# Tuning an antibody against a peroxiredoxin

The target is a thioredoxin-dependent peroxiredoxin from Micrococcaceae: MGSLIPAVSLPNQFGEPVSLEGIGAARAFVVFYPFAFSRVCTGELAALERMRPTLEASGVSLHGISVDHKHALRAYATEQGIGFDLLADFWPHGEVARAFGCFDEDHGRALRSTFLLAGGEVVDHFSSGIGEPRSGQDYLDAVARLSP

The starting antibody Fv, with heavy (HC) and light (LC) chains each numbered sequentially, is: VH: DVQLQESGPSLVKPSQTLSLTCSVTGDSITSGSWSWIRKFPGNRLEYMGYVGREGFKFYNPSLKSRISITRDTSKNQYYLDLNSVTTEDTATYYCANLKLDYWGQGTLVTVSA VL: DIVLTQSPATLSVTPGNSVSLSCRASQSTIIYIHWYQQKSHESPRLLIKANSERMSGIPSRFSGSGSGTDFTLSINSVETEDFGMYFCQQRNVLLATFGGGTKLEIK

Modelled complex:
Amino acid sequence: MGSLIPAVSLPNQFGEPVSLEGIGAARAFVVFYPFAFSRVCTGELAALERMRPTLEASGVSLHGISVDHKHALRAYATEQGIGFDLLADFWPHGEVARAFGCFDEDHGRALRSTFLLAGGEVVDHFSSGIGEPRSGQDYLDAVARLSP
Amino acid sequence: DVQLQESGPSLVKPSQTLSLTCSVTGDSITSGSWSWIRKFPGNRLEYMGYVGREGFKFYNPSLKSRISITRDTSKNQYYLDLNSVTTEDTATYYCANLKLDYWGQGTLVTVSA
Amino acid sequence: DIVLTQSPATLSVTPGNSVSLSCRASQSTIIYIHWYQQKSHESPRLLIKANSERMSGIPSRFSGSGSGTDFTLSINSVETEDFGMYFCQQRNVLLATFGGGTKLEIK
Repeated sequence: MGSLIPAVSLPNQFGEPVSLEGIGAARAFVVFYPFAFSRVCTGELAALERMRPTLEASGVSLHGISVDHKHALRAYATEQGIGFDLLADFWPHGEVARAFGCFDEDHGRALRSTFLLAGGEVVDHFSSGIGEPRSGQDYLDAVARLSP
Repeated sequence: DVQLQESGPSLVKPSQTLSLTCSVTGDSITSGSWSWIRKFPGNRLEYMGYVGREGFKFYNPSLKSRISITRDTSKNQYYLDLNSVTTEDTATYYCANLKLDYWGQGTLVTVSA
Repeated sequence: DIVLTQSPATLSVTPGNSVSLSCRASQSTIIYIHWYQQKSHESPRLLIKANSERMSGIPSRFSGSGSGTDFTLSINSVETEDFGMYFCQQRNVLLATFGGGTKLEIK
């Protein structure tokens, strides 16, 4: 109840519930992206998988969120070798993206927004345009700004 | 036991910058996250934004080109700057913590020629 | 974006009677509703957080209920100190929004 992060769970690509309030109490990136299998999203998520060991060594977990169904996300994670959770904001469609203020109502998809959560609140946020990938340096800079 | 107190001018001319100070006592400003809210004539409340424990800043999109929220940890204060004000910015301004359970007393700022 | 609509805008009541104040969200939300009281010349005071959790020091005559799009603040046996404005509030992760308020006044 003291958290500003929604008390909601989303299934990951395996159908396992992941509590957003739970991951937000620790240190976590929540990475919104429009759709699985798009070229820009795939490039970004592949880059994040390469960075994952560095981020996790700093105590920060990774969670991708899109409106895709969990079955599509499982196929996607397998094809791309993604080892972090991909969460299905499928139904109600985009409900979590709306709660974060990053749902595109005109196109029915999430924007490219990344939130760094810690202690039940947002402690960093950055984004890019629909056709532009987010920079890997922005993730590293956000972690560097965290208190030890 | 946290207490918040707003201070600043009660009258600002159109096109000028409205600048307010919130003094925090009973806790360190670095231990919390701190908001500005305003109430217009007619009792409409608007959340303006916050500055977080880690230095993160959020501004209401309706104000983002005009608003700045900063803090000074040595004085245990945080600040609101609202640029290019008009008479529509006449309101009572409140400081509060992020969760909105501690509020200052409020200060009326009138924007008038 | 979520719009909170409070009704009625003004509620006249004789002390001792009970009232219910309504807050309706424009769409179902996974975000909680909070209730504030603001008396004349005072700052807002949080009464109920997370739909139904009464804050410490708030009299038991205040209670909150509801889910989805329809939320209610109930005041059993209104006392003269209860007159003033009442606001509901919700927040997406970053932005708080408030309802337009209900004025509770003596009949």

Every structure here, and every gain, loss or tie, is a computational estimate rather than a measurement.

## The target's strand and N-terminus

What happens with HC Phe56→Lys, which replaces a ring lying along the target strand from Val122 to His125? The mutant ranks far worse than the starting design, which remains our template, the best design so far. No reliable binding pose emerges. A flexible, charged lysine is probably a poor substitute for a broad nonpolar face.

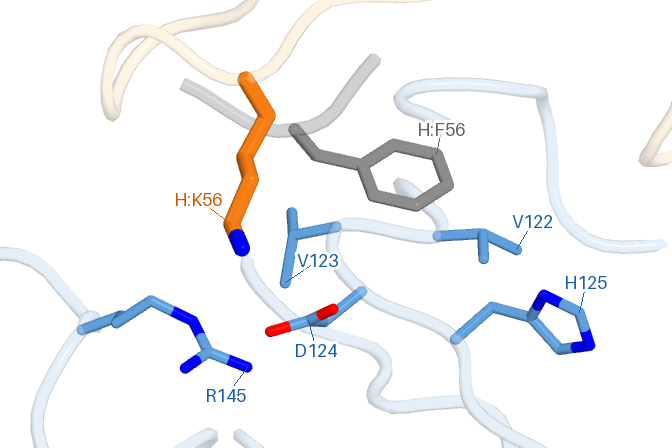
HC Phe56→Lys near target Val122 to His125, with the old side chain gray, the new one orange and target residues blue. In every panel, a dashed line is a polar contact in that particular model; some don't hold up in repeat predictions, and the text doesn't count them.

How about HC Lys99→Tyr, where the lysine touches target Gly2 and hydrogen-bonds to its backbone? This mutation is predicted to improve binding, and it joins the template. Tyrosine keeps the hydrogen bond and also rests against target Ser3 and Leu4, so wider coverage of the N-terminal loop is the likely benefit.

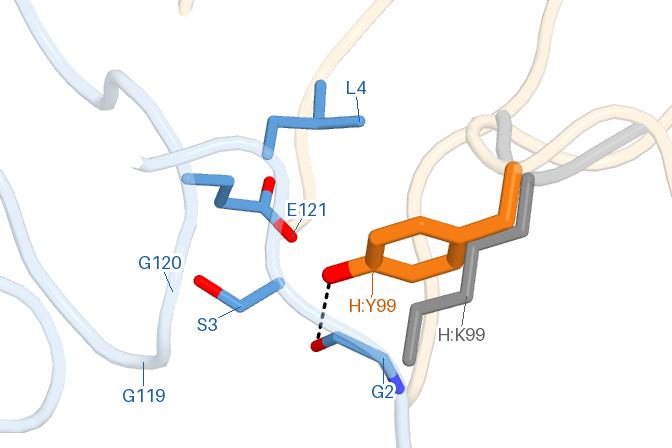
HC Lys99→Tyr beside target Gly2, Ser3 and Leu4.

What does LC Leu94→Ala do, given that the leucine nestles against target Phe115 and Val122? It is expected to hurt badly. The antibody can no longer be placed with confidence, perhaps because a methyl group is too short to reach this hydrophobic patch.

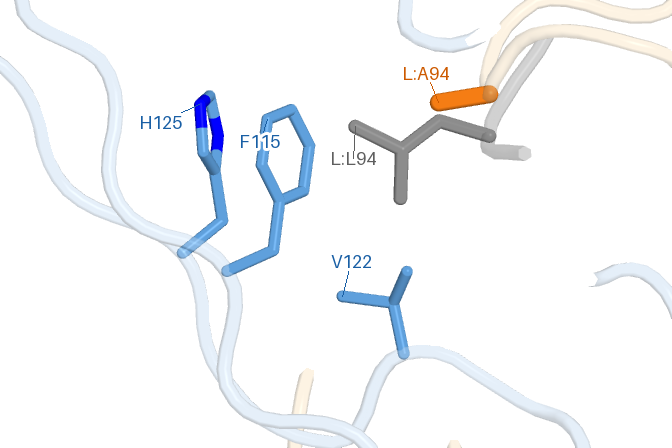
LC Leu94→Ala overlaid on the template's pose, with target Phe115, Val122 and His125.

HC Gly52 only grazes target Glu121, so what comes of HC Gly52→Arg? The mutant ranks much worse and has no dependable pose. Although arginine could in principle pair with the glutamate, there may be no room for it, or the loop may need glycine's flexibility.

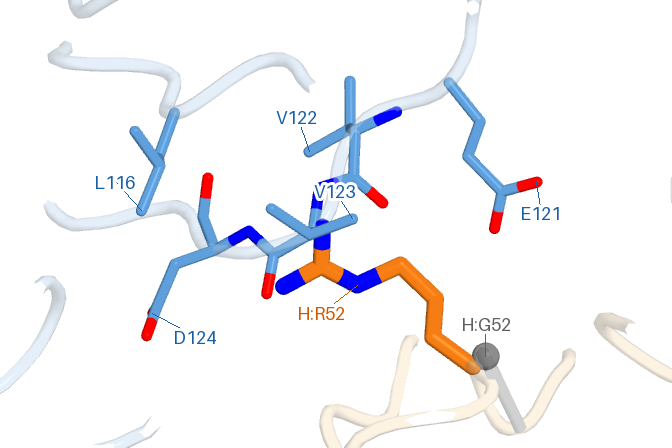
HC Gly52→Arg overlaid on the template's pose, with target Leu116 and Glu121 to Asp124.

## The heavy-chain loops and their light-chain neighbors

How does HC Phe56→His + HC Tyr99→Ala + LC Ile30→Val fare? The two rings cover the target's strand and N-terminus, while the isoleucine meets target Pro6, Val8, Glu95, Val96 and Ala99. The combination is predicted to weaken binding greatly. The antibody shifts, with HC His56 hydrogen-bonding to the target Ala144 backbone and lying along Arg145 to Pro148. HC Ala99 just brushes target Asp141, and LC Val30 has no lasting partner. Shrinking all three side chains may leave too little to hold the original pose.

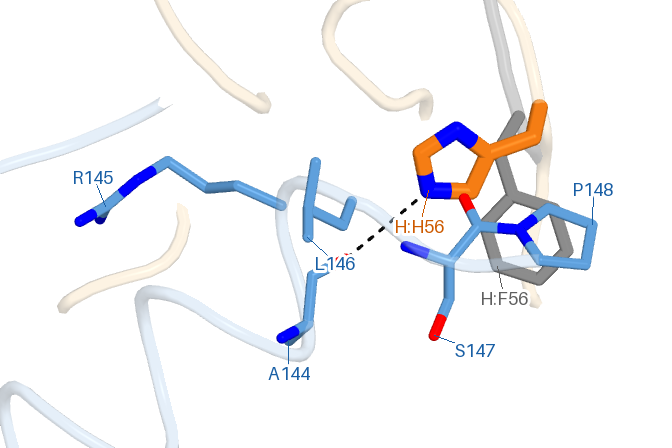
HC Phe56→His with target Ala144 to Pro148, the template overlaid on the mutant's pose.

And HC Ser33→Lys + HC Tyr99→Val + LC Arg91→Met? On the target, the serine hydrogen-bonds to Glu121, the tyrosine covers Gly2 to Leu4, and the arginine leans on Leu4. This mutant ranks far worse. HC Lys33 and LC Met91 still touch the same partners, but the hydrogen bond is gone and HC Val99 makes no stable contact.

Elsewhere, HC Tyr50 and HC Glu54 lose their hydrogen bonds to the target backbone, and HC Leu98 leaves target Glu121. LC Gln27 gains a hydrogen bond to target Arg98 and LC Ile31 meets target Ala99, apparently too little to offset the loosened heavy chain.

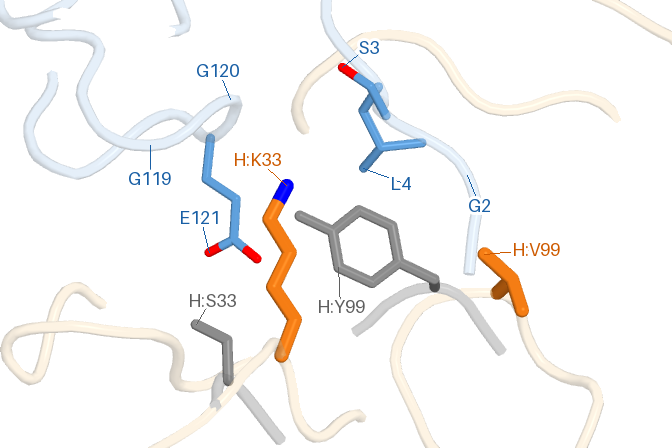
HC Tyr99→Val + HC Ser33→Lys near target Gly2 to Leu4 and Gly119 to Glu121.

What follows from HC Tyr50→Asn + HC Tyr99→Leu + LC Asn92→His? The tyrosines hydrogen-bond to the target backbone at Val122 and Gly2 respectively, and the asparagine touches target Ala99. The set is predicted to impair binding severely, leaving no convincing pose. Losing both tyrosines is a plausible cause, though no single mutation can be blamed.

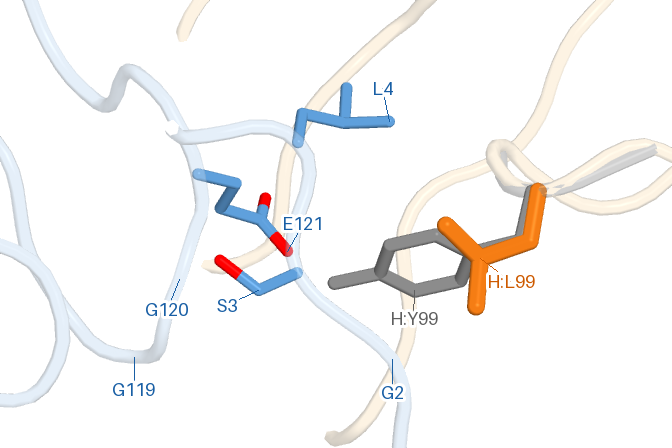
HC Tyr99→Leu overlaid on the template's pose, with target Gly2 to Leu4.

## The hydrophobic patch and the polar rim

What about LC Leu94→Arg, at the site facing target Phe115 and Val122? It is expected to hurt a great deal. The antibody adopts a different pose in which the arginine finds no steady partner, consistent with the cost of burying a charge against nonpolar residues.

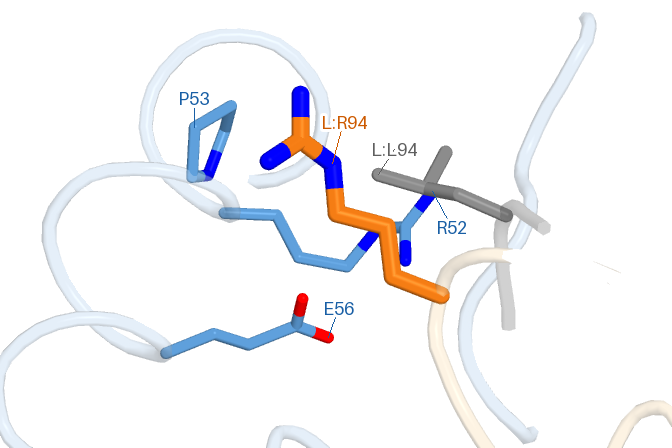
LC Leu94→Arg with target Arg52, Pro53 and Glu56, the template overlaid on the mutant's pose.

Where does HC Glu54→Pro + LC Tyr32→Asp + LC Asn92→Ser land? The glutamate forms a salt bridge with target Arg27, touches Val123 and Leu146, and hydrogen-bonds to Ser147. The tyrosine skims target Ala7, and the asparagine meets target Ala99. The mutant ranks far worse, with no trustworthy pose. Proline cannot reproduce the glutamate's polar contacts, which may be part of the reason.

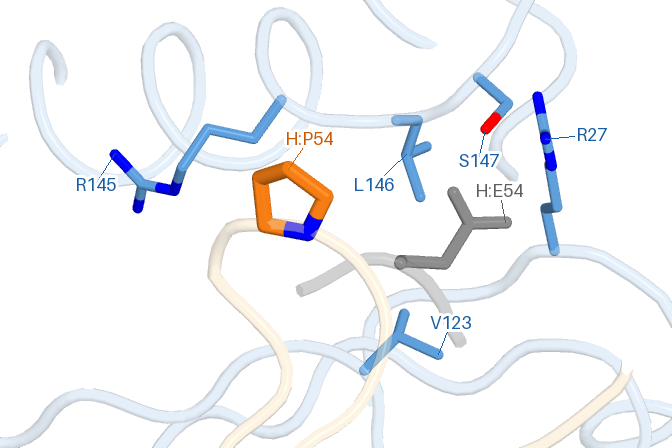
HC Glu54→Pro overlaid on the template's pose, with target Arg27, Val123, Leu146 and Ser147.

What is the effect of HC Tyr99→Ser + LC Gln27→Leu + LC Leu94→Tyr? On the target, the original tyrosine covers Gly2 to Leu4, the glutamine grazes Arg98 and Glu105, and the leucine meets Phe115 and Val122. Together the mutations are predicted to weaken binding sharply. In a changed pose, HC Ser99 hydrogen-bonds to target Asp141, LC Tyr94 rests on target Ala144 and Pro148, and LC Leu27 has no consistent contact. Disturbing two anchors at once probably displaces the antibody.

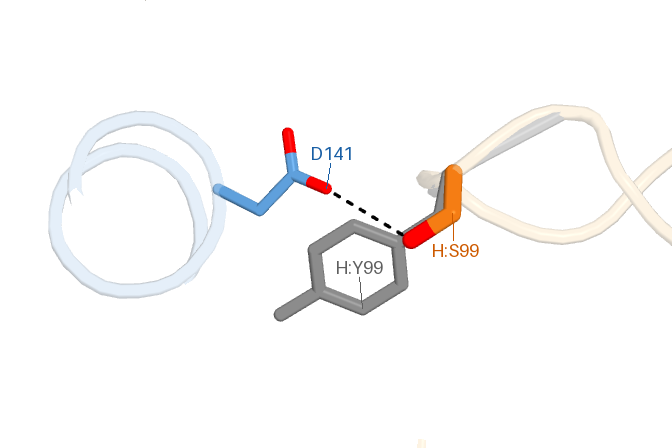
HC Tyr99→Ser with target Asp141, the template overlaid on the mutant's pose.

## LC CDR1 and the target helix

What does LC Ile31→Leu change, when the template's isoleucine has no steady hold on the target? The mutant ranks better and becomes the template. Leucine reaches Ala99 on the target helix, while LC Ile30 gives up target Val96. Branching farther from the backbone may let the side chain settle against the helix more easily.

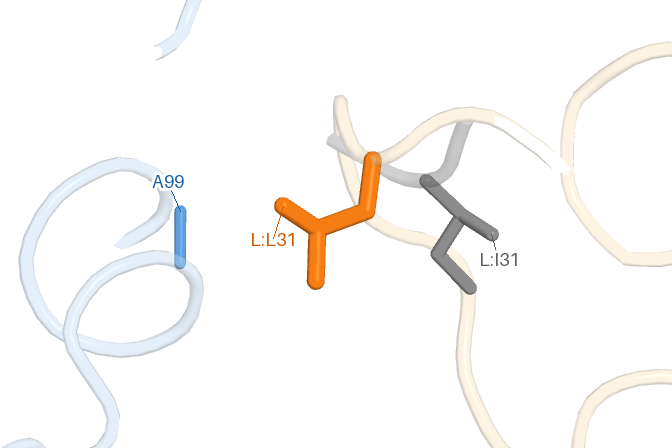
LC Ile31→Leu beside target Ala99.

Next door, how does LC Ile30→Trp do, replacing a residue tucked among target Pro6, Val8, Glu95 and Ala99? It is predicted to impair binding heavily, and the pose becomes uncertain. The indole is probably too bulky for this nook between loop and helix.

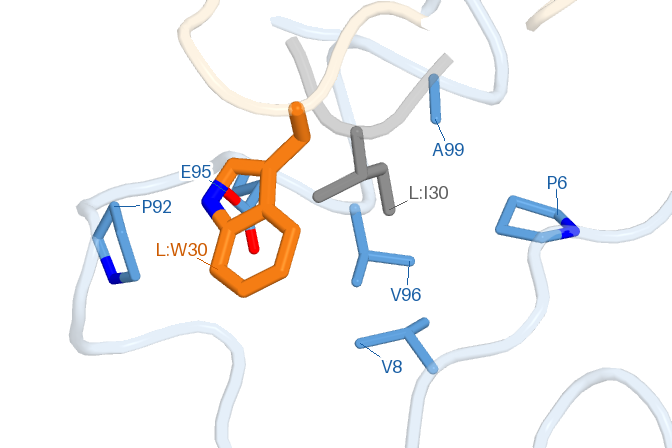
LC Ile30→Trp overlaid on the template's pose, with target Pro6, Val8, Glu95 and Ala99.

## Around target Glu121, Val122 and Ala99

What of HC Arg53→Lys + HC Asp101→Glu + LC Ile33→Thr? Only the arginine steadily engages the target, through a salt bridge and packing with Glu121 and a hydrogen bond to the Gly119 backbone. The trio is expected to help, and all three mutations enter the template. Lysine keeps the Glu121 contacts but drops the hydrogen bond, and the other two still have no lasting target partner. The contacts do not explain the gain.

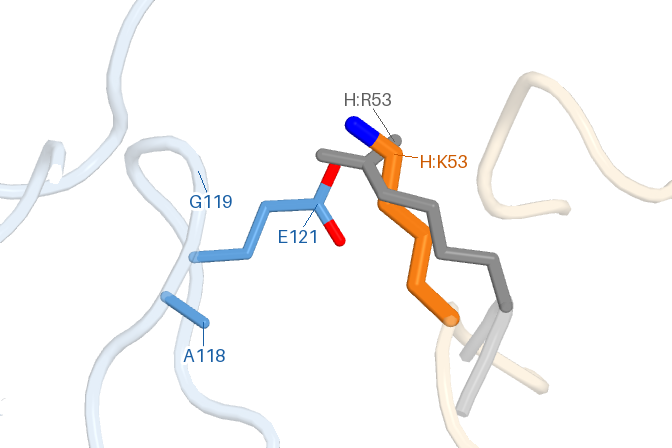
HC Arg53→Lys near target Ala118, Gly119 and Glu121.

How does HC Ser33→Pro + HC Phe56→Val + LC Leu94→Phe compare? The original residues all meet the target strand: serine hydrogen-bonds to Glu121, phenylalanine spans Val122 to His125, and leucine touches Val122. The mutant ranks much worse and cannot be positioned reliably. Removing a hydroxyl while reshaping two nonpolar contacts likely spoils the fit.

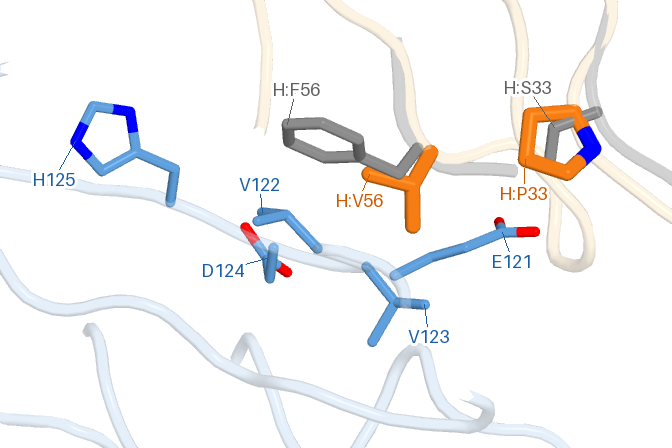
HC Phe56→Val + HC Ser33→Pro overlaid on the template's pose, with target Glu121 to His125.

What happens with LC Tyr32→Leu + LC Asn92→Ile + LC Leu94→Arg? On the target, the tyrosine skims Ala7, the asparagine brushes Arg98, Ala99 and Gly101, and the leucine sits against Val122. These mutations are predicted to weaken binding drastically, and no clear pose forms. The arginine is the natural suspect, since it ranks far worse on its own.

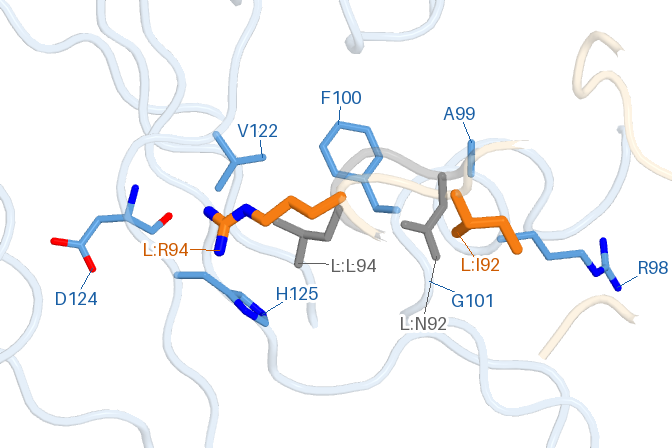
LC Leu94→Arg + LC Asn92→Ile overlaid on the template's pose, with target Arg98 to Gly101 and Val122.

And LC Leu31→Val, which shortens a side chain resting on target Ala99? It ranks about the same, so the template keeps leucine. Valine still reaches Ala99 and LC Ile30 regains target Val96, suggesting some latitude here.

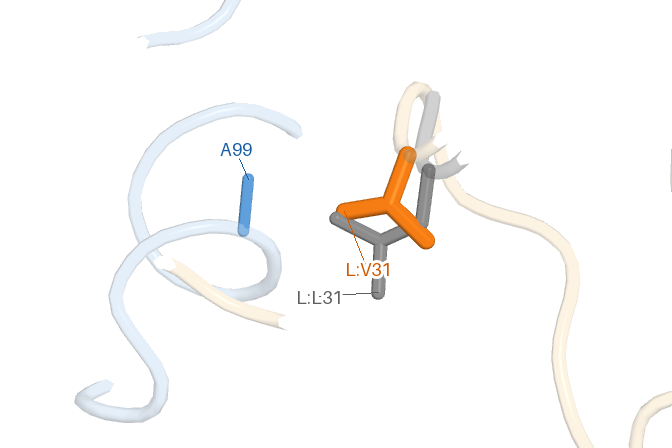
LC Leu31→Val beside target Ala99.

## The whole interface

The best design carries HC Arg53→Lys + HC Lys99→Tyr + HC Asp101→Glu + LC Ile31→Leu + LC Ile33→Thr. It ranks far better than the start, and its interface is predicted with confidence.

Its sequence is: VH: DVQLQESGPSLVKPSQTLSLTCSVTGDSITSGSWSWIRKFPGNRLEYMGYVGKEGFKFYNPSLKSRISITRDTSKNQYYLDLNSVTTEDTATYYCANLYLEYWGQGTLVTVSA VL: DIVLTQSPATLSVTPGNSVSLSCRASQSTILYTHWYQQKSHESPRLLIKANSERMSGIPSRFSGSGSGTDFTLSINSVETEDFGMYFCQQRNVLLATFGGGTKLEIK

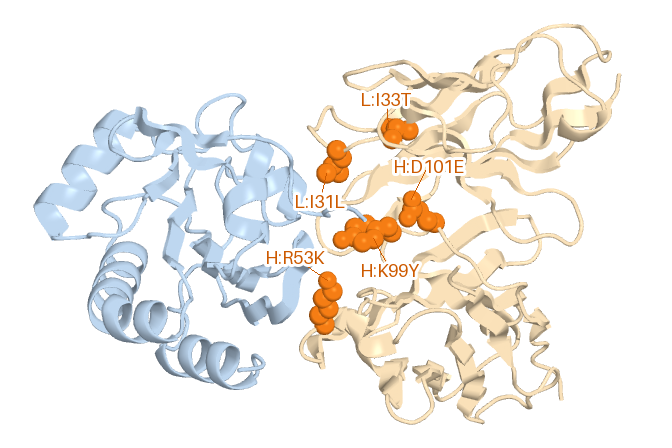
The final complex, with the target pale blue, the antibody pale orange and side chains that differ from the start as orange spheres.

The predictions favor aromatic rings over the target's extended segments: HC Phe56 along Val122 to His125, and HC Tyr99 over Gly2 to Leu4. They favor medium aliphatic side chains on the light chain, with LC Leu94 on target Val122, LC Ile30 between loop and helix, and leucine or valine at LC position 31 against target Ala99. LC Val93, never mutated, adds hydrophobic packing and a backbone hydrogen bond.

Polar contacts complete the modelled interface, although none is tested in isolation. HC Ser33 and a positive charge at HC position 53 engage target Glu121, HC Tyr50 bonds to the target Val122 backbone, and HC Glu54 pairs with target Arg27 and Ser147.

The predictions argue against lysine in place of HC Phe56, a tiny or positively charged residue in place of LC Leu94, and much bulkier replacements for HC Gly52 or LC Ile30. They favor keeping these anchors together and adding modest contact around them.